Substitutions in an antibody Fv against a Uma2 family endonuclease

The target is a Uma2 family endonuclease from Cyanophyceae, possibly a single domain of it.

Target sequence: MLLIEVADSTLLSDRQIKAQIYARADIADYWILDVNRREVLVFREPTPDGYRQLNTQPVNAAIAPLAFPNIPIPLTQLLLQSVG

Starting heavy chain (HC) and light chain (LC), each numbered sequentially: VH: DVQLQESGPSLVKPSQTLSLTCSVTGDSVSLSTWSWIRKFPGNRLEYMGYVASDGSTYYNPSLKSRISITRDTSKNQYYLDLNSVTTEDTATYYCANLNQGYWGQGTLVTVSA VL: DIVLTQSPATLSVTPGNSVSLSCRASQSVGLFLHWYQQKSHESPRLLIKAVSQLMSGIPSRFSGSGSGTDFTLSINSVETEDFGMYFCQQDFTEPYTFGGGTKLEIK

Predicted complex (target, then binder):
Amino acid sequence: MLLIEVADSTLLSDRQIKAQIYARADIADYWILDVNRREVLVFREPTPDGYRQLNTQPVNAAIAPLAFPNIPIPLTQLLLQSVG
Amino acid sequence: DVQLQESGPSLVKPSQTLSLTCSVTGDSVSLSTWSWIRKFPGNRLEYMGYVASDGSTYYNPSLKSRISITRDTSKNQYYLDLNSVTTEDTATYYCANLNQGYWGQGTLVTVSA
Amino acid sequence: DIVLTQSPATLSVTPGNSVSLSCRASQSVGLFLHWYQQKSHESPRLLIKAVSQLMSGIPSRFSGSGSGTDFTLSINSVETEDFGMYFCQQDFTEPYTFGGGTKLEIK
Repeated sequence: MLLIEVADSTLLSDRQIKAQIYARADIADYWILDVNRREVLVFREPTPDGYRQLNTQPVNAAIAPLAFPNIPIPLTQLLLQSVG
Repeated sequence: DVQLQESGPSLVKPSQTLSLTCSVTGDSVSLSTWSWIRKFPGNRLEYMGYVASDGSTYYNPSLKSRISITRDTSKNQYYLDLNSVTTEDTATYYCANLNQGYWGQGTLVTVSA
Repeated sequence: DIVLTQSPATLSVTPGNSVSLSCRASQSVGLFLHWYQQKSHESPRLLIKAVSQLMSGIPSRFSGSGSGTDFTLSINSVETEDFGMYFCQQDFTEPYTFGGGTKLEIK
């Protein structure tokens, strides 16, 4: 399951709290779109203690969801839709 | 290629304002978060603050109201003002985009009577 | 403020040998720990982001591991170009902080 959230202005410590909740819920693929930093935080490998993997990607990248590894999603398309 | 370059005086007298400019090429100042960091003699690095893409700022409480970070999106520049400097403010000053790992070359500013 | 303590302060190594550099945080920073290299008269260079994400153009002999409070930068088979200062940095909570650095020097 993929969960995507938009962050407009938050501390990274607050994002860690949310990430721990979703990791305990066994959400395999969790993305945070950070419009202010122009990056996407990709959390993977959930455990009861949190995610074990974090990769950051620039907004000009494309990322494939774990569930659909052959379908990269251009991140600029997600940010254009989220900004509205 | 993204490039950052600091410019400004290399010598400032105590009690004056230290003013630096960061000129950015290859990316837009309005589209990212841009930081100032300084390195003291003895290799200690201090994060000073940032201006974010929405124009909001953060300043290290250690600098309190002495610091101001501003930008000019038409010139693609952002700025550091540090008021009421002392010799303790002698350092190499860097502008940087920390999230993407871009740093300027750094500029040594000496505060001396 | 989160204090990042790097050890050892100086590490002397013969080229070709492997080393590990330690960074310990005074409280958890999760995975928001980054590694920089700074050679003499150069600006800092981001090597590793988010504990283990190797930046583009950085040789694969560099790797990072850890989580929470204990982090390690490893260099497999040190080359002469690797000598210099290494800093860890956290952006988990403001103010962002840097470690005091480890100097990697030729033995």

All structures and binding changes described here are computed predictions, not measurements.

The first mutant is HC T33S + HC S53L + LC F92L. HC T33 and S53 hydrogen bond to target N36, while LC F92 lies against the helical target residues S13 and Q16, with a backbone bond to S13. The mutant ranks better and becomes the template for further substitutions. HC L53 now packs against target N36, HC S33 only grazes it, and LC L92 loses the backbone bond but reaches target L12. Added nonpolar packing may outweigh the lost hydrogen bonds, though no single substitution can be credited.

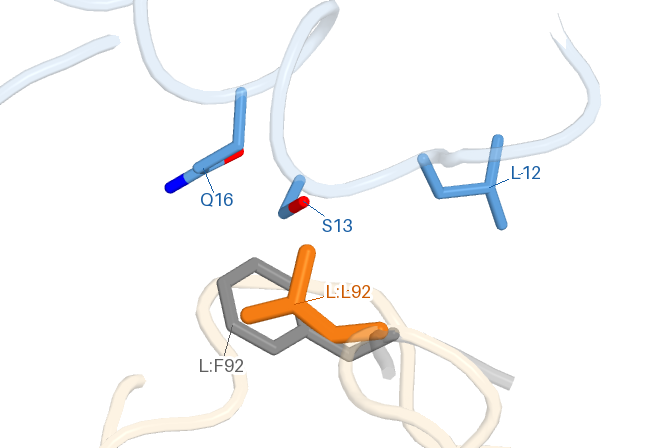
LC F92L with target L12, S13 and Q16, showing the old side chain in gray, the new in orange and target residues in blue. The close-ups each come from a single predicted structure, whose polar contacts are dashed; the description keeps to bonds found in a majority of the models.

LC L31S + LC K49S + LC L92I changes a leucine resting on target Q53 and L54, a framework lysine salt-bridged to target E39, and the new leucine on the helix. Predicted binding is sharply reduced, and the Fv cannot be placed reliably. Serines would probably be too short to preserve either the hydrophobic contact or the reach toward target E39.

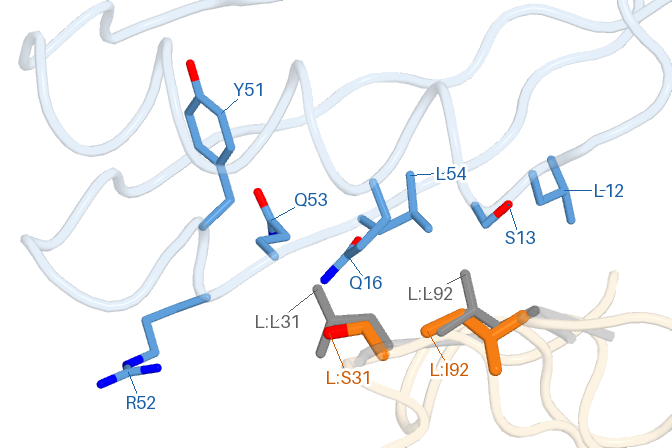
LC L31S and L92I overlaid on the template's pose, near target L12, S13, Q16, Q53 and L54.

In HC A52Y + LC L31V + LC E94D, the original alanine brushes target T10 and N36, the leucine covers target Q53 and L54, and the glutamate just reaches target L11. This mutant ranks far lower. With no dependable pose, the cause is uncertain: the LC side chains may be too short, or the tyrosine too bulky.

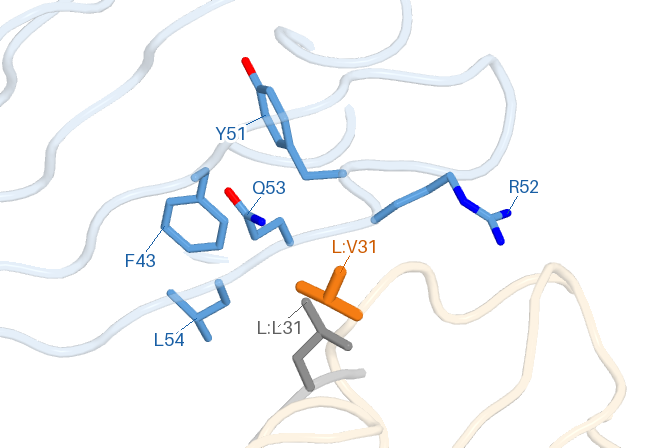
LC L31V beside target F43, Y51, Q53 and L54.

Next comes HC L31D + HC Y50S + LC Q53N. In the template, HC L31 leans on target R38, HC Y50 hydrogen bonds to target T10, and LC Q53 bonds to both the backbone and side chain of target T56. The combination is expected to hurt. HC D31 keeps a backbone bond to target R38 but loses the packing without gaining a salt bridge, and HC S50 makes no lasting contact. LC N53 bonds to the backbone of target L54 instead of T56. Lost reach is a plausible common cause.

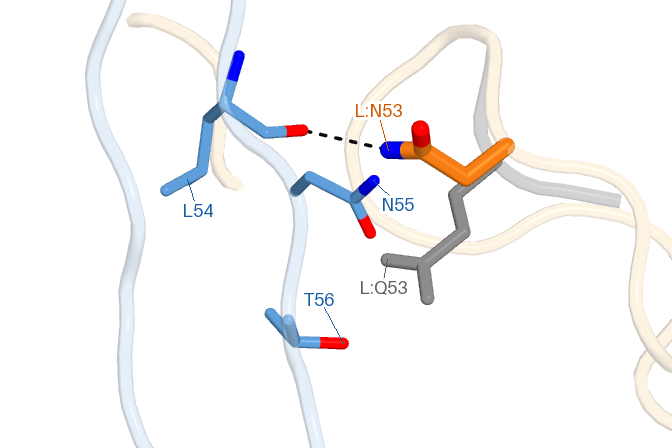
LC Q53N with target L54, N55 and T56.

HC D27Y + HC S32T + LC L31Y replaces an aspartate paired with target R38, a serine lightly touching target N36 and R38, and the leucine over target Q53 and L54. It underperforms badly in silico, giving no trustworthy complex. Tyrosine cannot supply the aspartate's charge, and a ring may fit poorly at LC 31, but neither explanation can be checked against contacts.

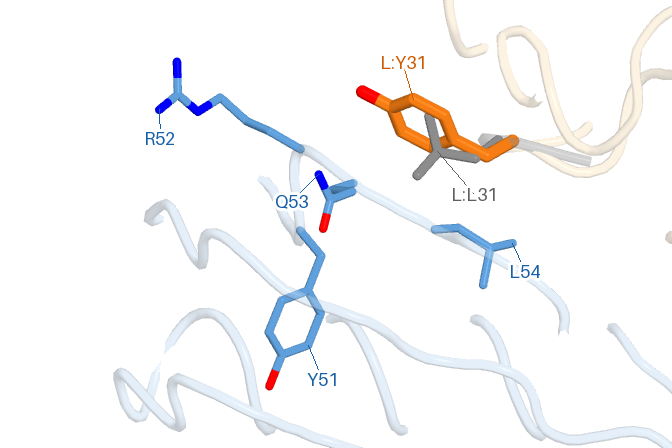
LC L31Y near target Y51, R52, Q53 and L54.

LC G30P + LC A50V + LC S52R alters three small residues. The glycine skims target Q16, the alanine sits on target L54, and the serine has no consistent partner. Predicted binding is improved, and this mutant becomes the template. LC P30 packs against target Q16, LC V50 spans target L54 and T56, and LC R52 bonds to the backbone of target R52. Valine probably covers the strand more fully and proline may stiffen CDR-L1, although the contributions cannot be separated.

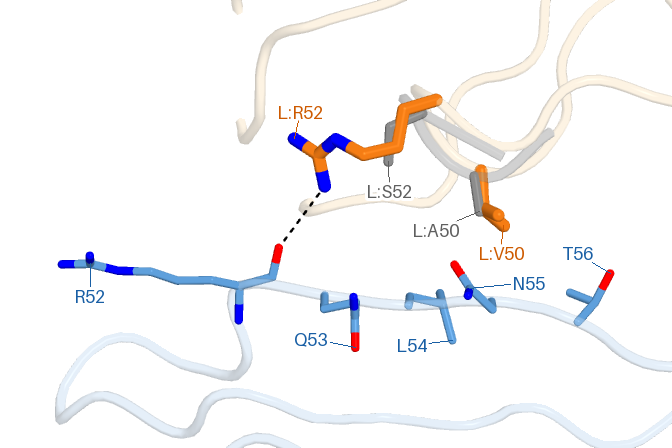
LC A50V and S52R along target R52 through T56.

LC Y96I removes a CDR-L3 tyrosine that hydrogen bonds to target R37. The mutant ranks higher and is carried forward as the template. LC I96 packs against target L12, taking over from LC F32 and D91. LC F32 now meets target R15, HC N99 loses a bond to the target R37 backbone but packs against E39, and HC Q100 bonds to the target R38 backbone. The gain belongs to this substitution alone, probably because an aliphatic side chain suits target L12 and lets neighboring loops resettle.

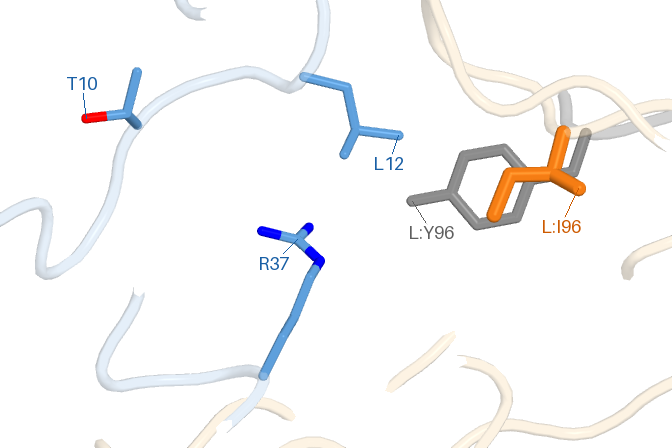
LC Y96I with target T10, L12 and R37.

In HC S30T + HC L98G + LC F32Y, neither original HC residue holds a contact, whereas LC F32 nestles among target R15, Q16, F43 and L54. Predicted binding is essentially unchanged, so the template stays. LC Y32 adds a hydrogen bond to target Q16 but leaves F43, and HC N99 loses its bond to target E39. These changes may roughly cancel.

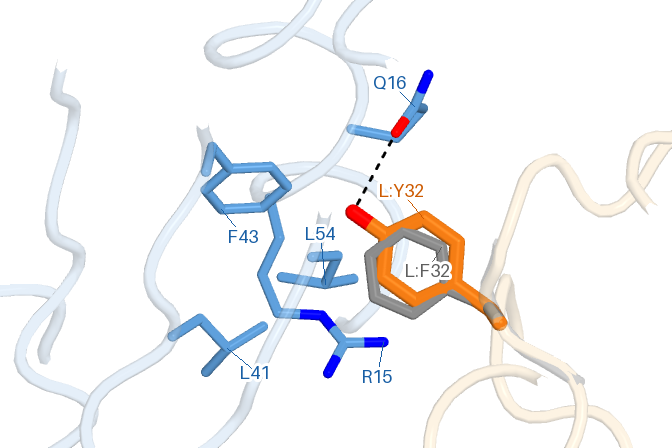
LC F32Y among target R15, Q16, L41, F43 and L54.

HC D27Y + LC P30Y + LC V50Y puts tyrosines in place of residues contacting target R38, Q16 and the L54/T56 patch, respectively. The result ranks worse. LC Y30 extends to target Q20, and LC Y50 reaches target L41 and bonds to E39, but HC Y27 hardly meets target R38. The added contacts apparently do not repay the lost salt bridge.

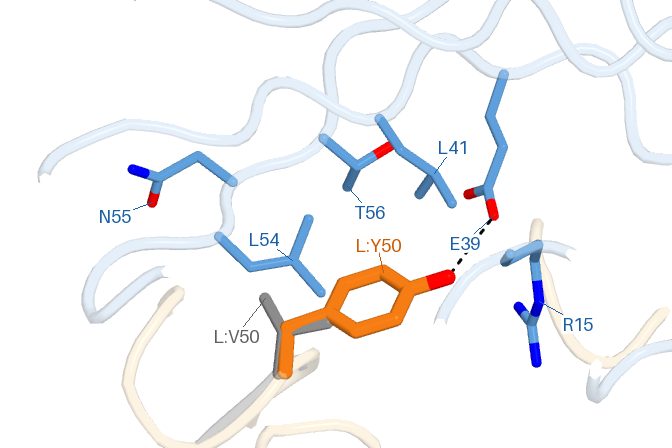
LC V50Y facing target E39, L41, L54 and T56.

LC L31V + LC Q53R + LC E94I changes the leucine on target Q53 and L54, the glutamine bonded to target T56, and a glutamate that now packs against target L12 and bonds to its backbone. Predicted binding falls steeply, and no clear binding mode emerges. Isoleucine has no side-chain hydrogen bonding ability, and valine and arginine may fit the strand poorly, but the cause remains unresolved.

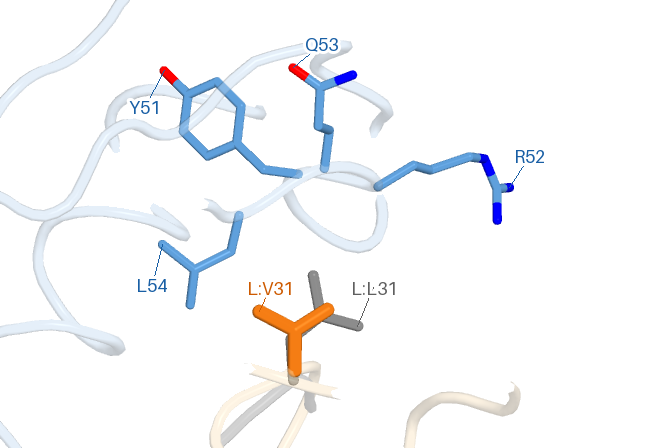
LC L31V overlaid on the template's pose beside target Y51 through L54.

HC S32A takes the hydroxyl from a serine that bonds to the backbone of target N36 and touches R38. The mutant ranks about level with the template and is not adopted. Alanine keeps the packing without the hydrogen bond, suggesting that this bond contributes little.

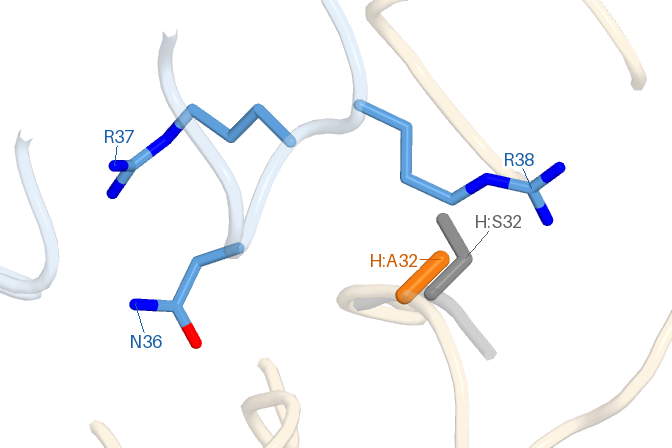
HC S32A with target N36, R37 and R38.

LC V50A + LC L92Y + LC E94H acts on the valine over target L54 and T56, the leucine at target S13 and Q16, and the glutamate at target L12. This set is expected to hurt considerably. LC A50 no longer reaches target T56, and LC H94 trades target L12 for the T10 backbone, while LC Y92 stays on the helix. Some HC contacts with target N36, R38 and E39 also vanish, so the disturbance may spread across the interface.

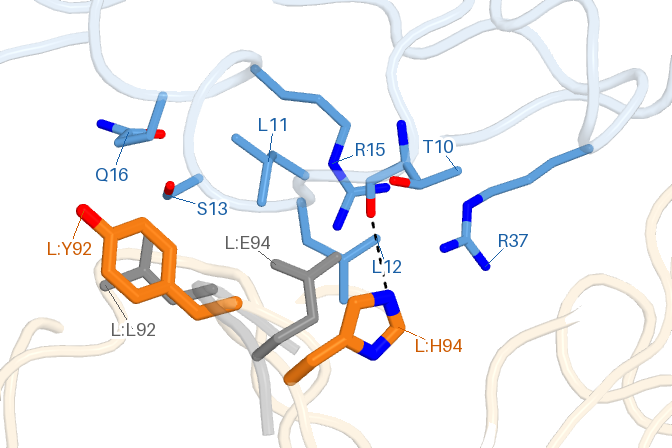
LC L92Y and E94H near target T10, L12, S13 and Q16.

LC L54S changes a CDR-L2 leucine with no persistent target contact. Predicted binding stays about the same, and the template is retained. The serine also finds no partner, consistent with a position outside the interface.

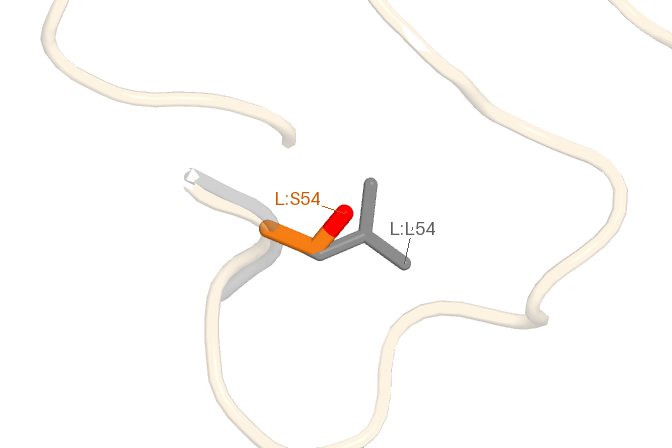
LC L54S, with no target residue close enough to draw.

With LC F32L + LC L92Y + LC E94D, the substitutions fall on the ring between the target's helix and strands, the leucine beside target Q16, and the glutamate bonded to target L12. The mutant ranks far worse, and its placement is too uncertain to read contacts. Leucine may underfill the ring's space, and aspartate may fall short of the target backbone.

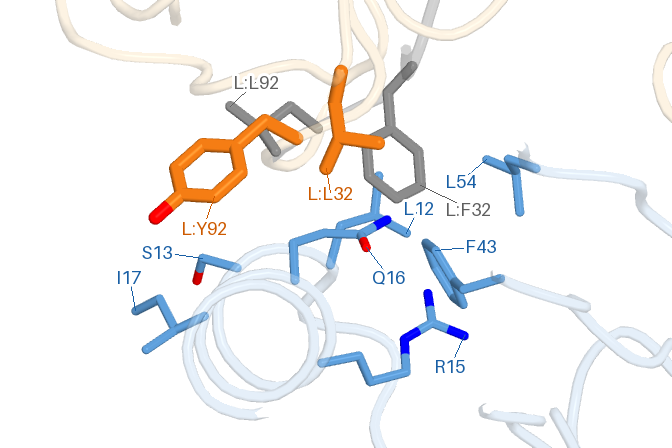
LC L92Y and F32L with target S13, R15, Q16, F43 and L54.

LC L31Y + LC V50F + LC Q53N alters residues that together cover the target strand from Q53 to T56. It strongly underperforms the template in silico. LC Y31 reaches target F43 and Y51, LC F50 adds target L41, and LC N53 again bonds to target L54 instead of T56. Meanwhile LC F32 loses target F43 and L54, and HC N99 loses its bond to target E39. The new rings may be displacing a well-seated phenylalanine.

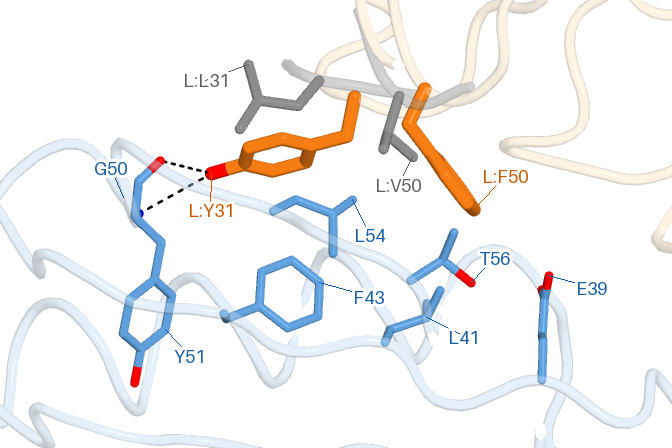
LC L31Y and V50F with target L41, F43, Y51, L54 and T56.

LC L31V + LC V50D + LC E94T replaces both aliphatic residues on target L54 and the glutamate at target L12. Predicted binding is greatly reduced, with no convincing docked arrangement. A carboxylate against target L54 would probably be costly to bury, though the shorter side chains at LC 31 and 94 could also be responsible.

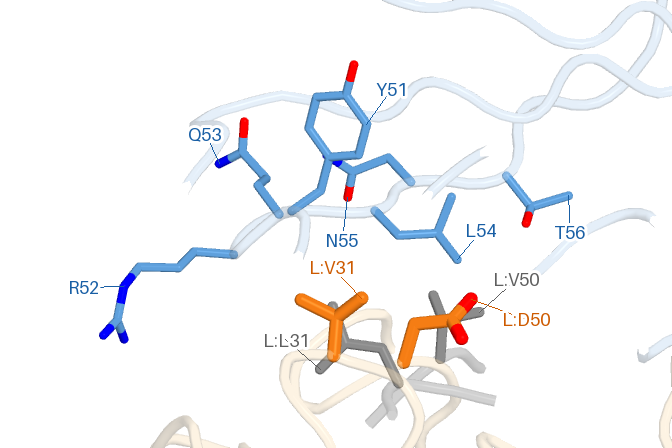
LC L31V and V50D along target Y51 through T56.

The best design overall carries HC T33S + HC S53L + LC G30P + LC A50V + LC S52R + LC F92L + LC Y96I. It ranks far better than the starting Fv, and its interface is predicted with confidence.

Final sequences: VH: DVQLQESGPSLVKPSQTLSLTCSVTGDSVSLSSWSWIRKFPGNRLEYMGYVALDGSTYYNPSLKSRISITRDTSKNQYYLDLNSVTTEDTATYYCANLNQGYWGQGTLVTVSA VL: DIVLTQSPATLSVTPGNSVSLSCRASQSVPLFLHWYQQKSHESPRLLIKVVRQLMSGIPSRFSGSGSGTDFTLSINSVETEDFGMYFCQQDLTEPITFGGGTKLEIK

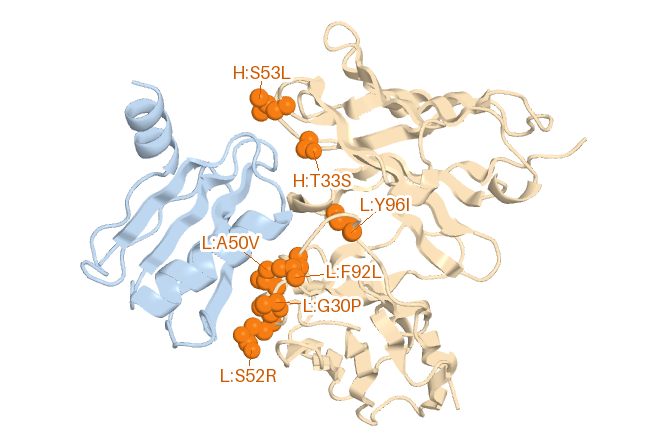
The final complex, with the target in pale blue, the binder in pale orange and side chains that differ from the start as orange spheres.

The predictions favor moderately sized hydrophobic side chains over the target's strands and helix. LC L31, F32 and V50 surround target L54, LC I96 meets target L12, and LC P30 and L92 rest on target Q16. Of the adopted substitutions, only LC Y96I is supported in isolation.

Around this core, they favor polar side chains with the appropriate charge and reach: HC D27 for target R38, LC K49 and HC N99 for target E39, LC D91 for target R15, LC Q53 for target T56, and LC E94 for the target L12 backbone. HC S33, L53 and Q100 hold the target's N36 to R38 stretch, largely through bonds involving backbone atoms. HC 30, HC 32, HC 98 and LC 54 tolerate the substitutions tried, as LC 32 appears to tolerate tyrosine.

The predictions argue most strongly against replacing LC L31 or E94, since every mutant doing so ranks far lower, although always with other substitutions present. With the same caveat, they disfavor removing the salt bridges to target R38 and E39, shortening LC Q53, and placing an aromatic or acidic residue at LC 50.